Engineer: The target is a bacterial response regulatory domain-containing protein.

Target sequence: MQIGVDSQRSIENKRVFVVESDEINSMGLQFMLADENETHVLSSVSAAIDKSQAWPPHLVLLGIGLIRSEGATLINLIKAAMNNVRILLVCDSADDSAVKAALAQGADGTLLTPLRIETVRRKVDSALGRAVPISIPVVRS

Starting minibinder: QRYYNEIEFKINPPKTPEEREDYEAFARAIIDNPDVAEVTLPVSGETLYVKPIRTRERPDGSVIFLFLVEDENGNVDIRIFVAKR

Folding the sequences together gives this model.
Amino acid sequence: MQIGVDSQRSIENKRVFVVESDEINSMGLQFMLADENETHVLSSVSAAIDKSQAWPPHLVLLGIGLIRSEGATLINLIKAAMNNVRILLVCDSADDSAVKAALAQGADGTLLTPLRIETVRRKVDSALGRAVPISIPVVRS
Amino acid sequence: QRYYNEIEFKINPPKTPEEREDYEAFARAIIDNPDVAEVTLPVSGETLYVKPIRTRERPDGSVIFLFLVEDENGNVDIRIFVAKR
């Protein structure tokens, strides 16, 4: 594979909603993702559904705190309002019963804290269906 | 003398007492000099290169600090802490 010449792999700007009541997580995720995605921060699922009417997202990052306070039925509400959306749960532990319930309702995966820039970007790219990351050999041209 | 009595580490909190001591030294250096570009950590001896990204004061007077941090190996991540009075 030639470095830098494969169609100038344009990262198509995808719409990502950060639906998170935790101000800290939303600030961190927005910073990590804004360079390669159109990123919108919303503090509630109802706000996200409202915004999605004019700006349908491709991906929702959903804070687990919202699932804990309102229930895993939020997953159904999101999927009913937003066509073909992928949902990643922002959470502290994969062993959390709220996480398991949301996955059972159709969430597509998790973003585990601590949130690392490289891991978050890789997970988001995969969820957006961007080309499988090919480890581009820096020294092979 | 700044009046922050408590520093909470968010998103990537320290996992050991040694790491906490380094994190607190980092946070204090940032609070004392917002223009600082590097901090050498007292326990690990590691030098971190820092870039401030955002500060936000909450209604209760606490302040959120968001920094980009690069270690000596070039690994990049963020640090977020909340300073409280």

Analyst: All structures and binding effects here are computed predictions, not measurements.

Engineer: What do I to L at position 64 and L to F at position 66, in the binder's fourth strand, do?

Analyst: The variant is predicted to bind worse than the start. Binder I64 originally rests against target E23, I24 and M27, and binder L66 against target F31. The new shapes may fit this helical surface poorly, but the variant cannot be placed reliably, so its contacts are unknown.

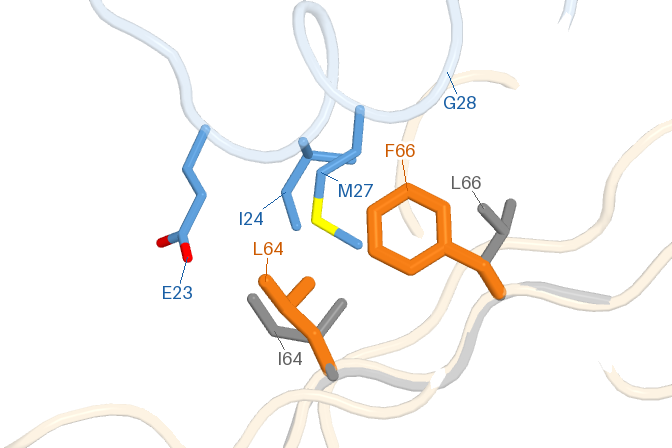
I to L at position 64 and L to F at position 66, overlaid on the earlier pose, with old side chains gray, new ones orange, and target E23, I24, M27 and G28 blue. Each close-up shows one of several predicted models, with close polar atoms joined by dashes; the text counts only contacts that most of the models share.

Engineer: How about R to I at position 54 and R to L at position 56, in strand 3?

Analyst: Predicted binding is essentially unchanged, so the start stays. Both positions largely lose touch with target M27, and the salt bridges from binder R56 and R58 to target E23 disappear. The binder shifts, however: its K10 pairs with target D22, and its I11 gains a backbone hydrogen bond to target N25, which may compensate.

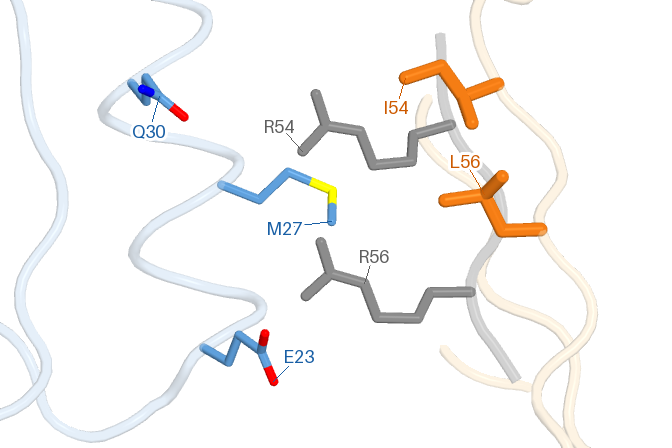
R to I at position 54 and R to L at position 56, with target E23, M27 and Q30.

Engineer: And P to R at position 52, in strand 3, with F to V at position 67, in strand 4?

Analyst: This variant is predicted to bind far better and becomes the best design so far. Neither old residue has a steady contact. Binder R52 lies against target F31, hydrogen-bonds to its backbone and forms a salt bridge with target D35, while binder V67 only grazes F31. Binder R54 also gains target Q30 and F31, though some packing elsewhere is lost. Arginine's long stem and charged tip plausibly explain the gain, but the mutations are not separated.

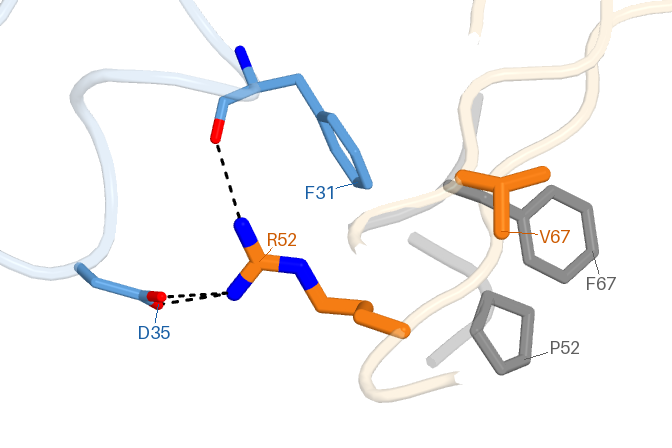
P to R at position 52 and F to V at position 67 near target F31 and D35, with the old binder overlaid on the new pose.

Engineer: With those carried forward, what about R to Q at position 58 and I to M at position 64?

Analyst: Predicted binding is sharply reduced. Neutral binder Q58 cannot keep the salt bridge to target E23, and binder M64 retains target I24 and M27 but also loses E23. Loosening the hold on that glutamate without new contacts in exchange may be the cost.

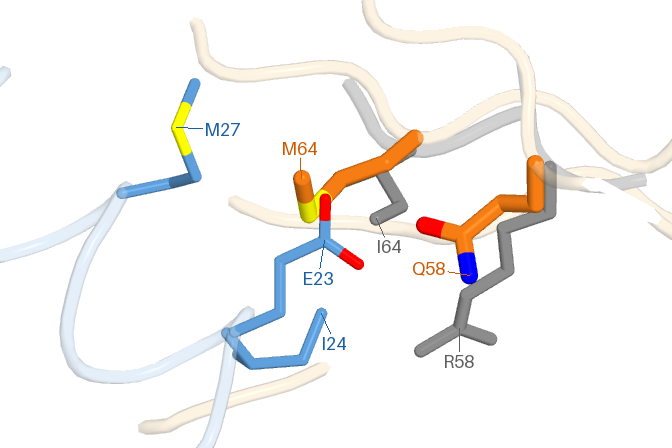
R to Q at position 58 and I to M at position 64, with target E23, I24 and M27.

Engineer: What follows from K to L at position 10, in strand 1, and R to V at position 52?

Analyst: They are predicted to weaken binding greatly. Binder L10 meets target I24 just as the lysine does, but the short, uncharged V52 gives up target F31 and D35. That loss is the likelier cause, and packing gained elsewhere does not appear to offset it.

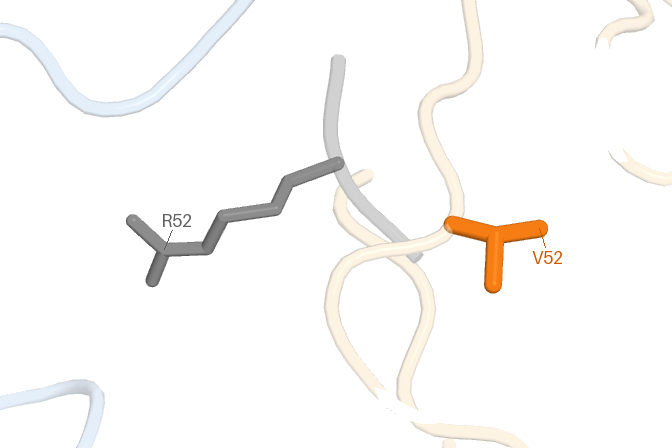
R to V at position 52, with the old binder overlaid on the new pose and no target residue near enough to draw.

Engineer: What about N to D at position 5, in strand 1, and I to V at position 78, in strand 5?

Analyst: Predicted binding is improved, and both mutations join the best design so far. Binder position 5 has no lasting target contact before or after. Binder V78 keeps target F31 and M32 and picks up I117. The smaller branched side chain may settle better into this hydrophobic patch, although the new charge at position 5 could also contribute.

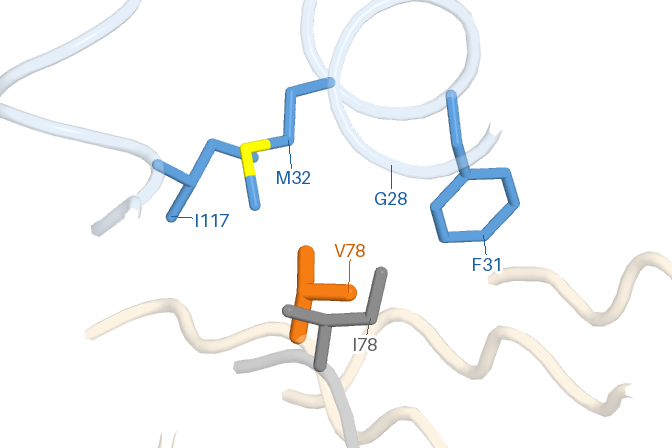
I to V at position 78, with target G28, F31, M32 and I117.

Engineer: On that background, how do K to L at position 10 and R to E at position 56 fare?

Analyst: The variant is predicted to bind worse. Binder L10 still touches target I24, and binder E56 still touches target M27. But the charge reversal removes a salt bridge to target E23 and may repel it; binder I64 loses contact with that glutamate too.

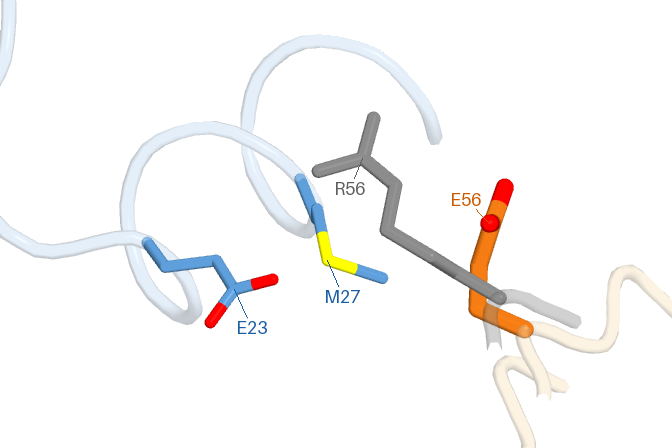
R to E at position 56, with target E23 and M27.

Engineer: And R to Y at position 52 with L to Y at position 68, in strand 4?

Analyst: Predicted binding falls steeply. Binder Y68 stays against target F31, as the leucine does. Binder Y52 only brushes it, losing the backbone hydrogen bond and the salt bridge to target D35. An aromatic ring seems a poor substitute for arginine, though Y68 may share the blame.

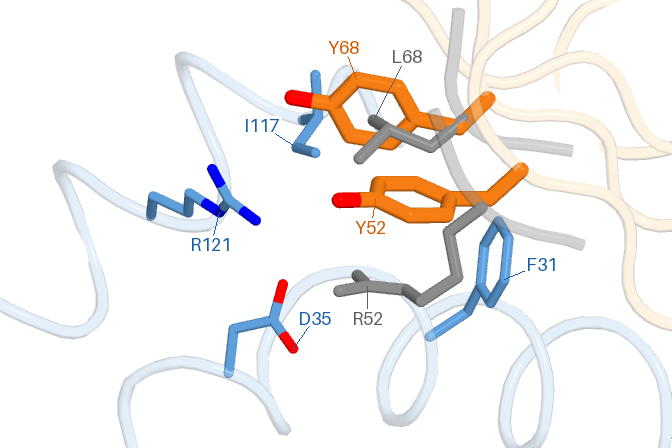
R to Y at position 52 and L to Y at position 68, with target F31, D35, I117 and R121.

Engineer: What happens with R to M at position 52 and E to Q at position 70, in strand 4?

Analyst: This pair is predicted to bind much worse. No dependable arrangement of the complex emerges, so any explanation is tentative. Binder E70 has no steady contact to lose, whereas methionine lacks the charged tip that binder R52 offers to target D35 and the F31 backbone.

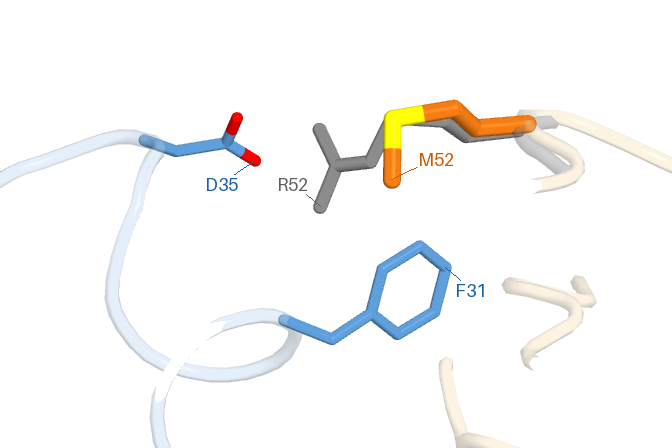
R to M at position 52, overlaid on the earlier pose beside target F31 and D35.

Engineer: How about L to R at position 66 and E to D at position 70?

Analyst: They are predicted to weaken binding. Binder R66 keeps the leucine's contacts with target M27 and F31 and adds a hydrogen bond to the M27 backbone, while binder position 70 remains uninvolved. However, binder R54 loses its hydrogen bond to target Q30, and binder R56 its salt bridge to target E23. Another arginine may disturb its neighbours more than its own bond repays.

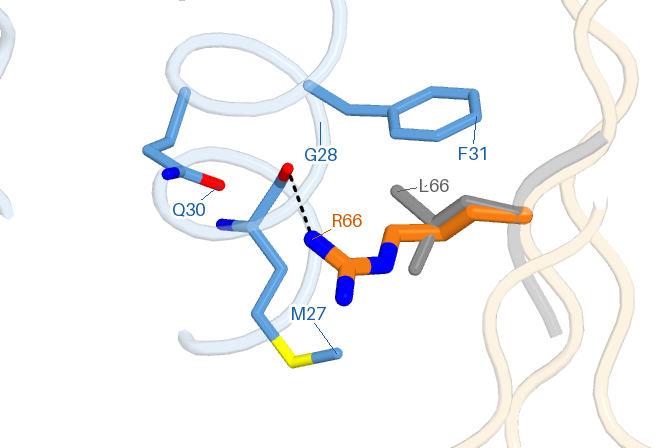
L to R at position 66, with target M27, G28, Q30 and F31.

Engineer: What of V to I at position 67 and V to N at position 78?

Analyst: Predicted binding is greatly reduced. Binder position 67 skims target F31 either way. Binder N78 hydrogen-bonds to the backbone of target I117 but loses F31 and M32. A polar amide probably suits this greasy patch badly, even with a salt bridge gained between binder D77 and target R116.

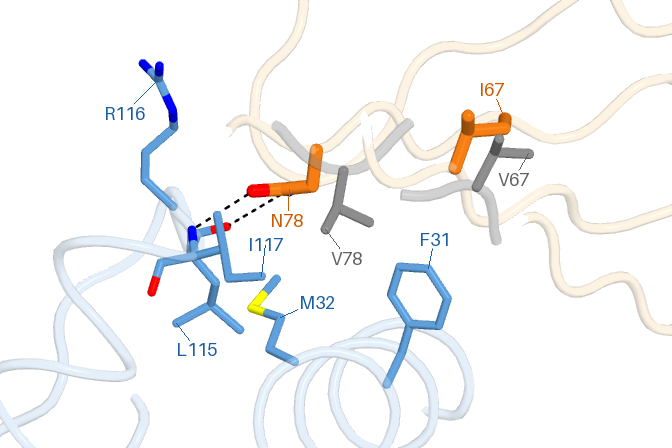
V to I at position 67 and V to N at position 78, with target F31, M32, L115, R116 and I117.

Engineer: And R to W at position 52 with V to W at position 82, in strand 5?

Analyst: The variant is predicted to bind far worse. Its placement is too uncertain to read contacts from. Tryptophan cannot reproduce binder R52's salt bridge to target D35, and a bulky ring replacing binder V82, which just reaches target I24, might add crowding.

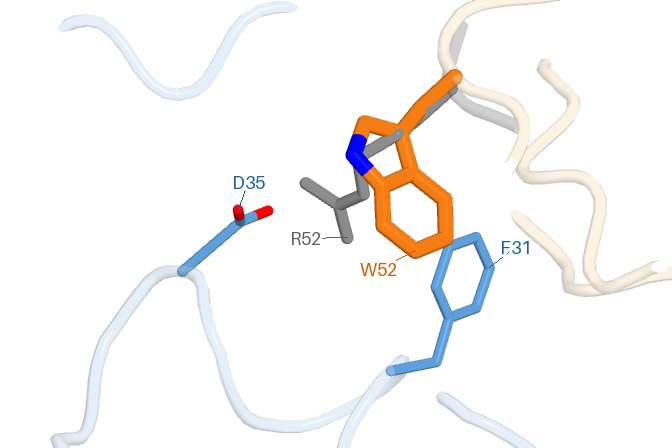
R to W at position 52, overlaid on the earlier pose beside target F31 and D35.

Engineer: What do N to E at position 12, in a loop, and R to N at position 54 do?

Analyst: They leave predicted binding about the same and are not kept. Binder E12 trades a hydrogen bond and packing with target R116 for a salt bridge, and also touches target P114. Binder N54 keeps target F31 but drops the hydrogen bond to Q30. The changes may cancel, or each may matter little.

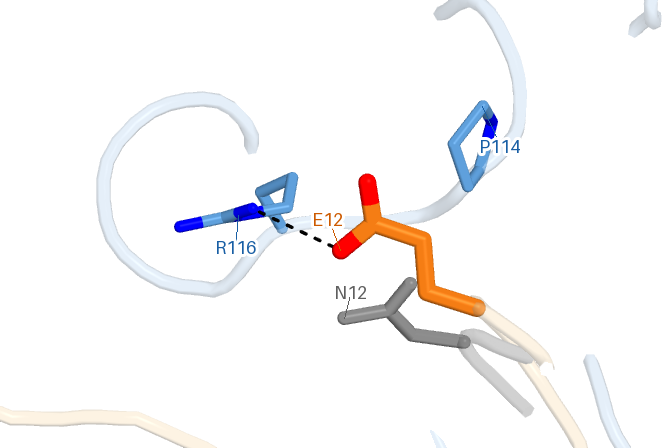
N to E at position 12, with target P114 and R116.

Engineer: How do R to K at position 52 and R to F at position 54 compare?

Analyst: Predicted binding is reduced. Binder K52 preserves the packing with target F31 and the salt bridge to D35, but not the backbone hydrogen bond. Binder F54 lies against target M27 and F31 without bonding to Q30. The drop is milder than in the variants that replace R52 with a neutral residue, suggesting that positive charge supplies part of arginine's value.

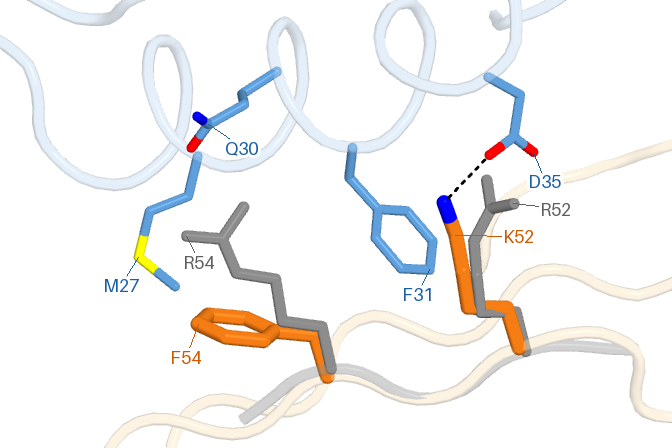
R to K at position 52 and R to F at position 54, with target M27, Q30, F31 and D35.

Engineer: What about I to L at position 11, in a loop, and R to K at position 58?

Analyst: Predicted binding is effectively unchanged, so the best design so far stands. Binder L11 keeps target L115 while letting go of I24, and binder K58 maintains the salt bridge to target E23. Set beside the glutamine variant, this suggests that either positive side chain can serve at position 58.

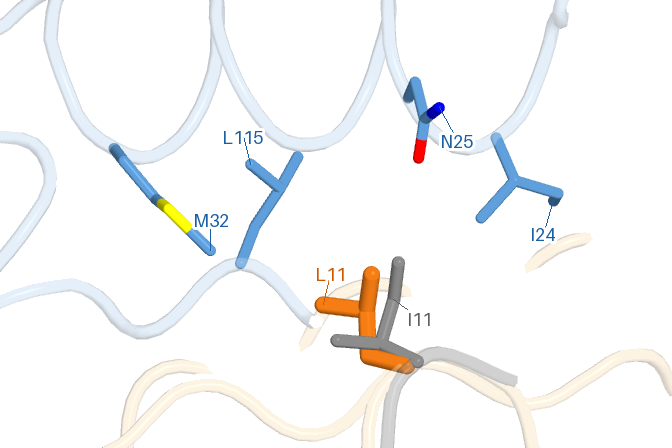
I to L at position 11, with target I24, N25, M32 and L115.

Engineer: And K to D at position 10 with E to P at position 70?

Analyst: These are predicted to weaken binding severely. Aspartate lacks the long stem that binder K10 rests on target I24, and proline may distort strand 4 because its backbone cannot donate a hydrogen bond. Without a trustworthy model of the complex, both ideas remain conjecture.

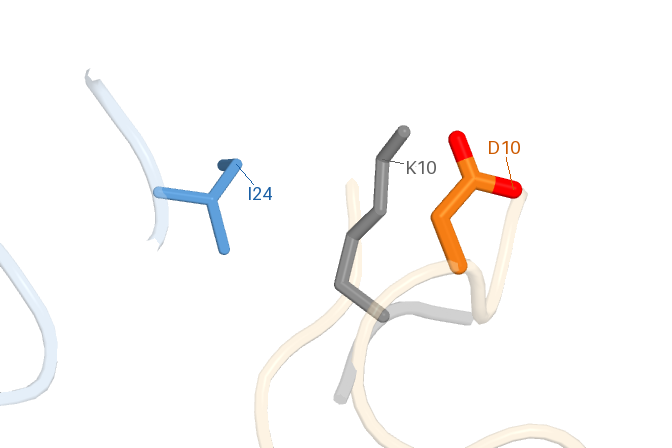
K to D at position 10, overlaid on the earlier pose beside target I24.

Engineer: What happens with L to H at position 66 and L to A at position 68?

Analyst: The variant is predicted to bind much worse. Both binder leucines cover target F31, and L66 also meets target M27. A more polar histidine and a tiny alanine would plausibly strip away that hydrophobic cover, though the variant has no reliable pose to confirm it.

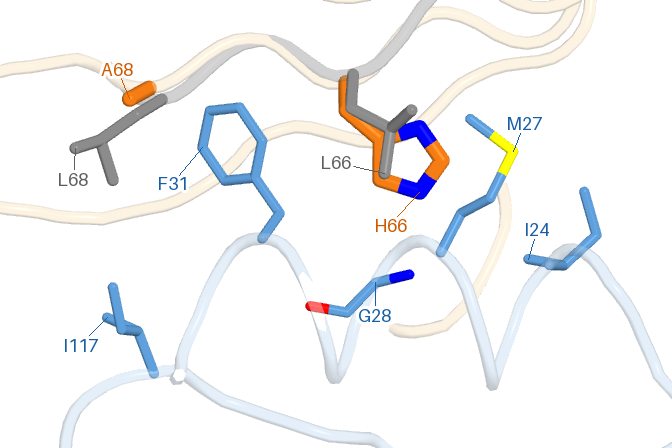
L to H at position 66 and L to A at position 68, with target I24, M27, G28, F31 and I117.

Engineer: How about R to L at position 52 and L to M at position 68?

Analyst: Predicted binding is strongly reduced. The binder shifts, with its M68 reaching target P137 and V139 as well as F31, and its Y49 meeting target R140. Binder L52, however, holds neither target F31 nor D35. The added packing apparently cannot replace arginine's interactions.

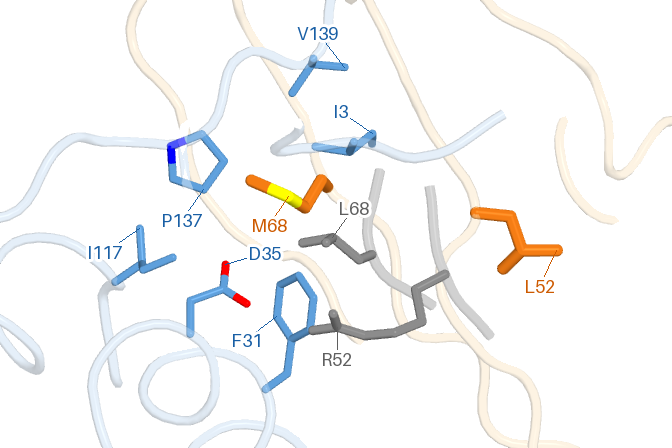
R to L at position 52 and L to M at position 68, with target residues including F31, D35, P137 and V139.

Engineer: And I to Y at position 11 with V to I at position 67?

Analyst: Predicted binding stays about level, and neither mutation is kept. Binder Y11 retains target I24 and L115, adds P114 and hydrogen-bonds to N25, while binder I67 hardly reaches target F31. Elsewhere, binder D77 gains a salt bridge to target R116, and binder R54 loses its bond to target Q30. The contacts do not clearly explain why the additions bring no benefit.

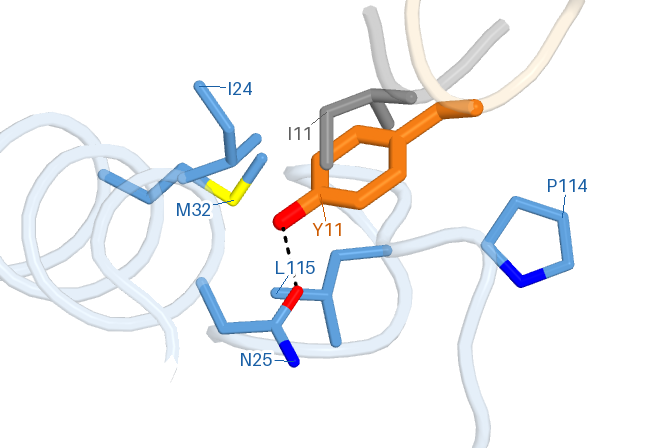
I to Y at position 11, with target I24, N25, M32, P114 and L115.

Engineer: Which design comes out best overall?

Analyst: The one carrying N to D at position 5, P to R at position 52, F to V at position 67 and I to V at position 78. It is predicted to bind far better than the start, with a confidently modelled interface.

Final sequence: QRYYDEIEFKINPPKTPEEREDYEAFARAIIDNPDVAEVTLPVSGETLYVKRIRTRERPDGSVIFLVLVEDENGNVDVRIFVAKR

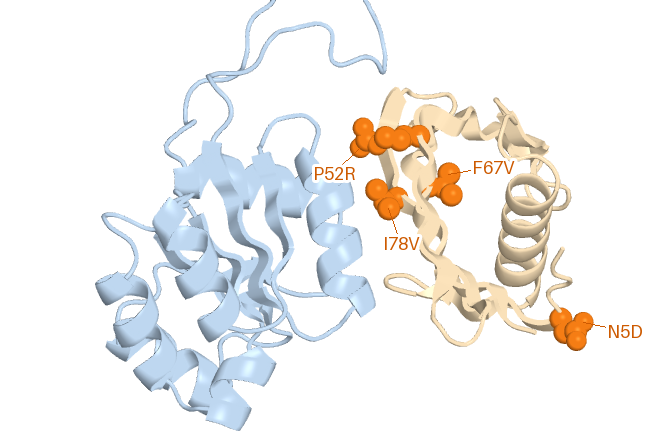
The final complex, with the target pale blue, the binder pale orange, and side chains that differ from the start as orange spheres.

Engineer: So what does this target want from a binder?

Analyst: The predictions favor a hydrophobic strand face against target I24, M27, F31, M32 and I117, supplied by binder I64, L66, L68, V78 and I80. Around it they favor positive side chains. Chief among these is arginine at position 52, which engages target F31 and D35, while binder R56 and an arginine or lysine at 58 pair with target E23. Binder positions 11, 12 and 54 appear more tolerant.

Because the mutations come in pairs, these individual preferences are inferences. Still, the predictions argue against replacing binder R52, placing a negative charge at 56, putting polar residues at 66 or 78, or shrinking 68 to alanine. They favor preserving the central packing and its flanking salt bridges over adding a hydrogen bond at their expense.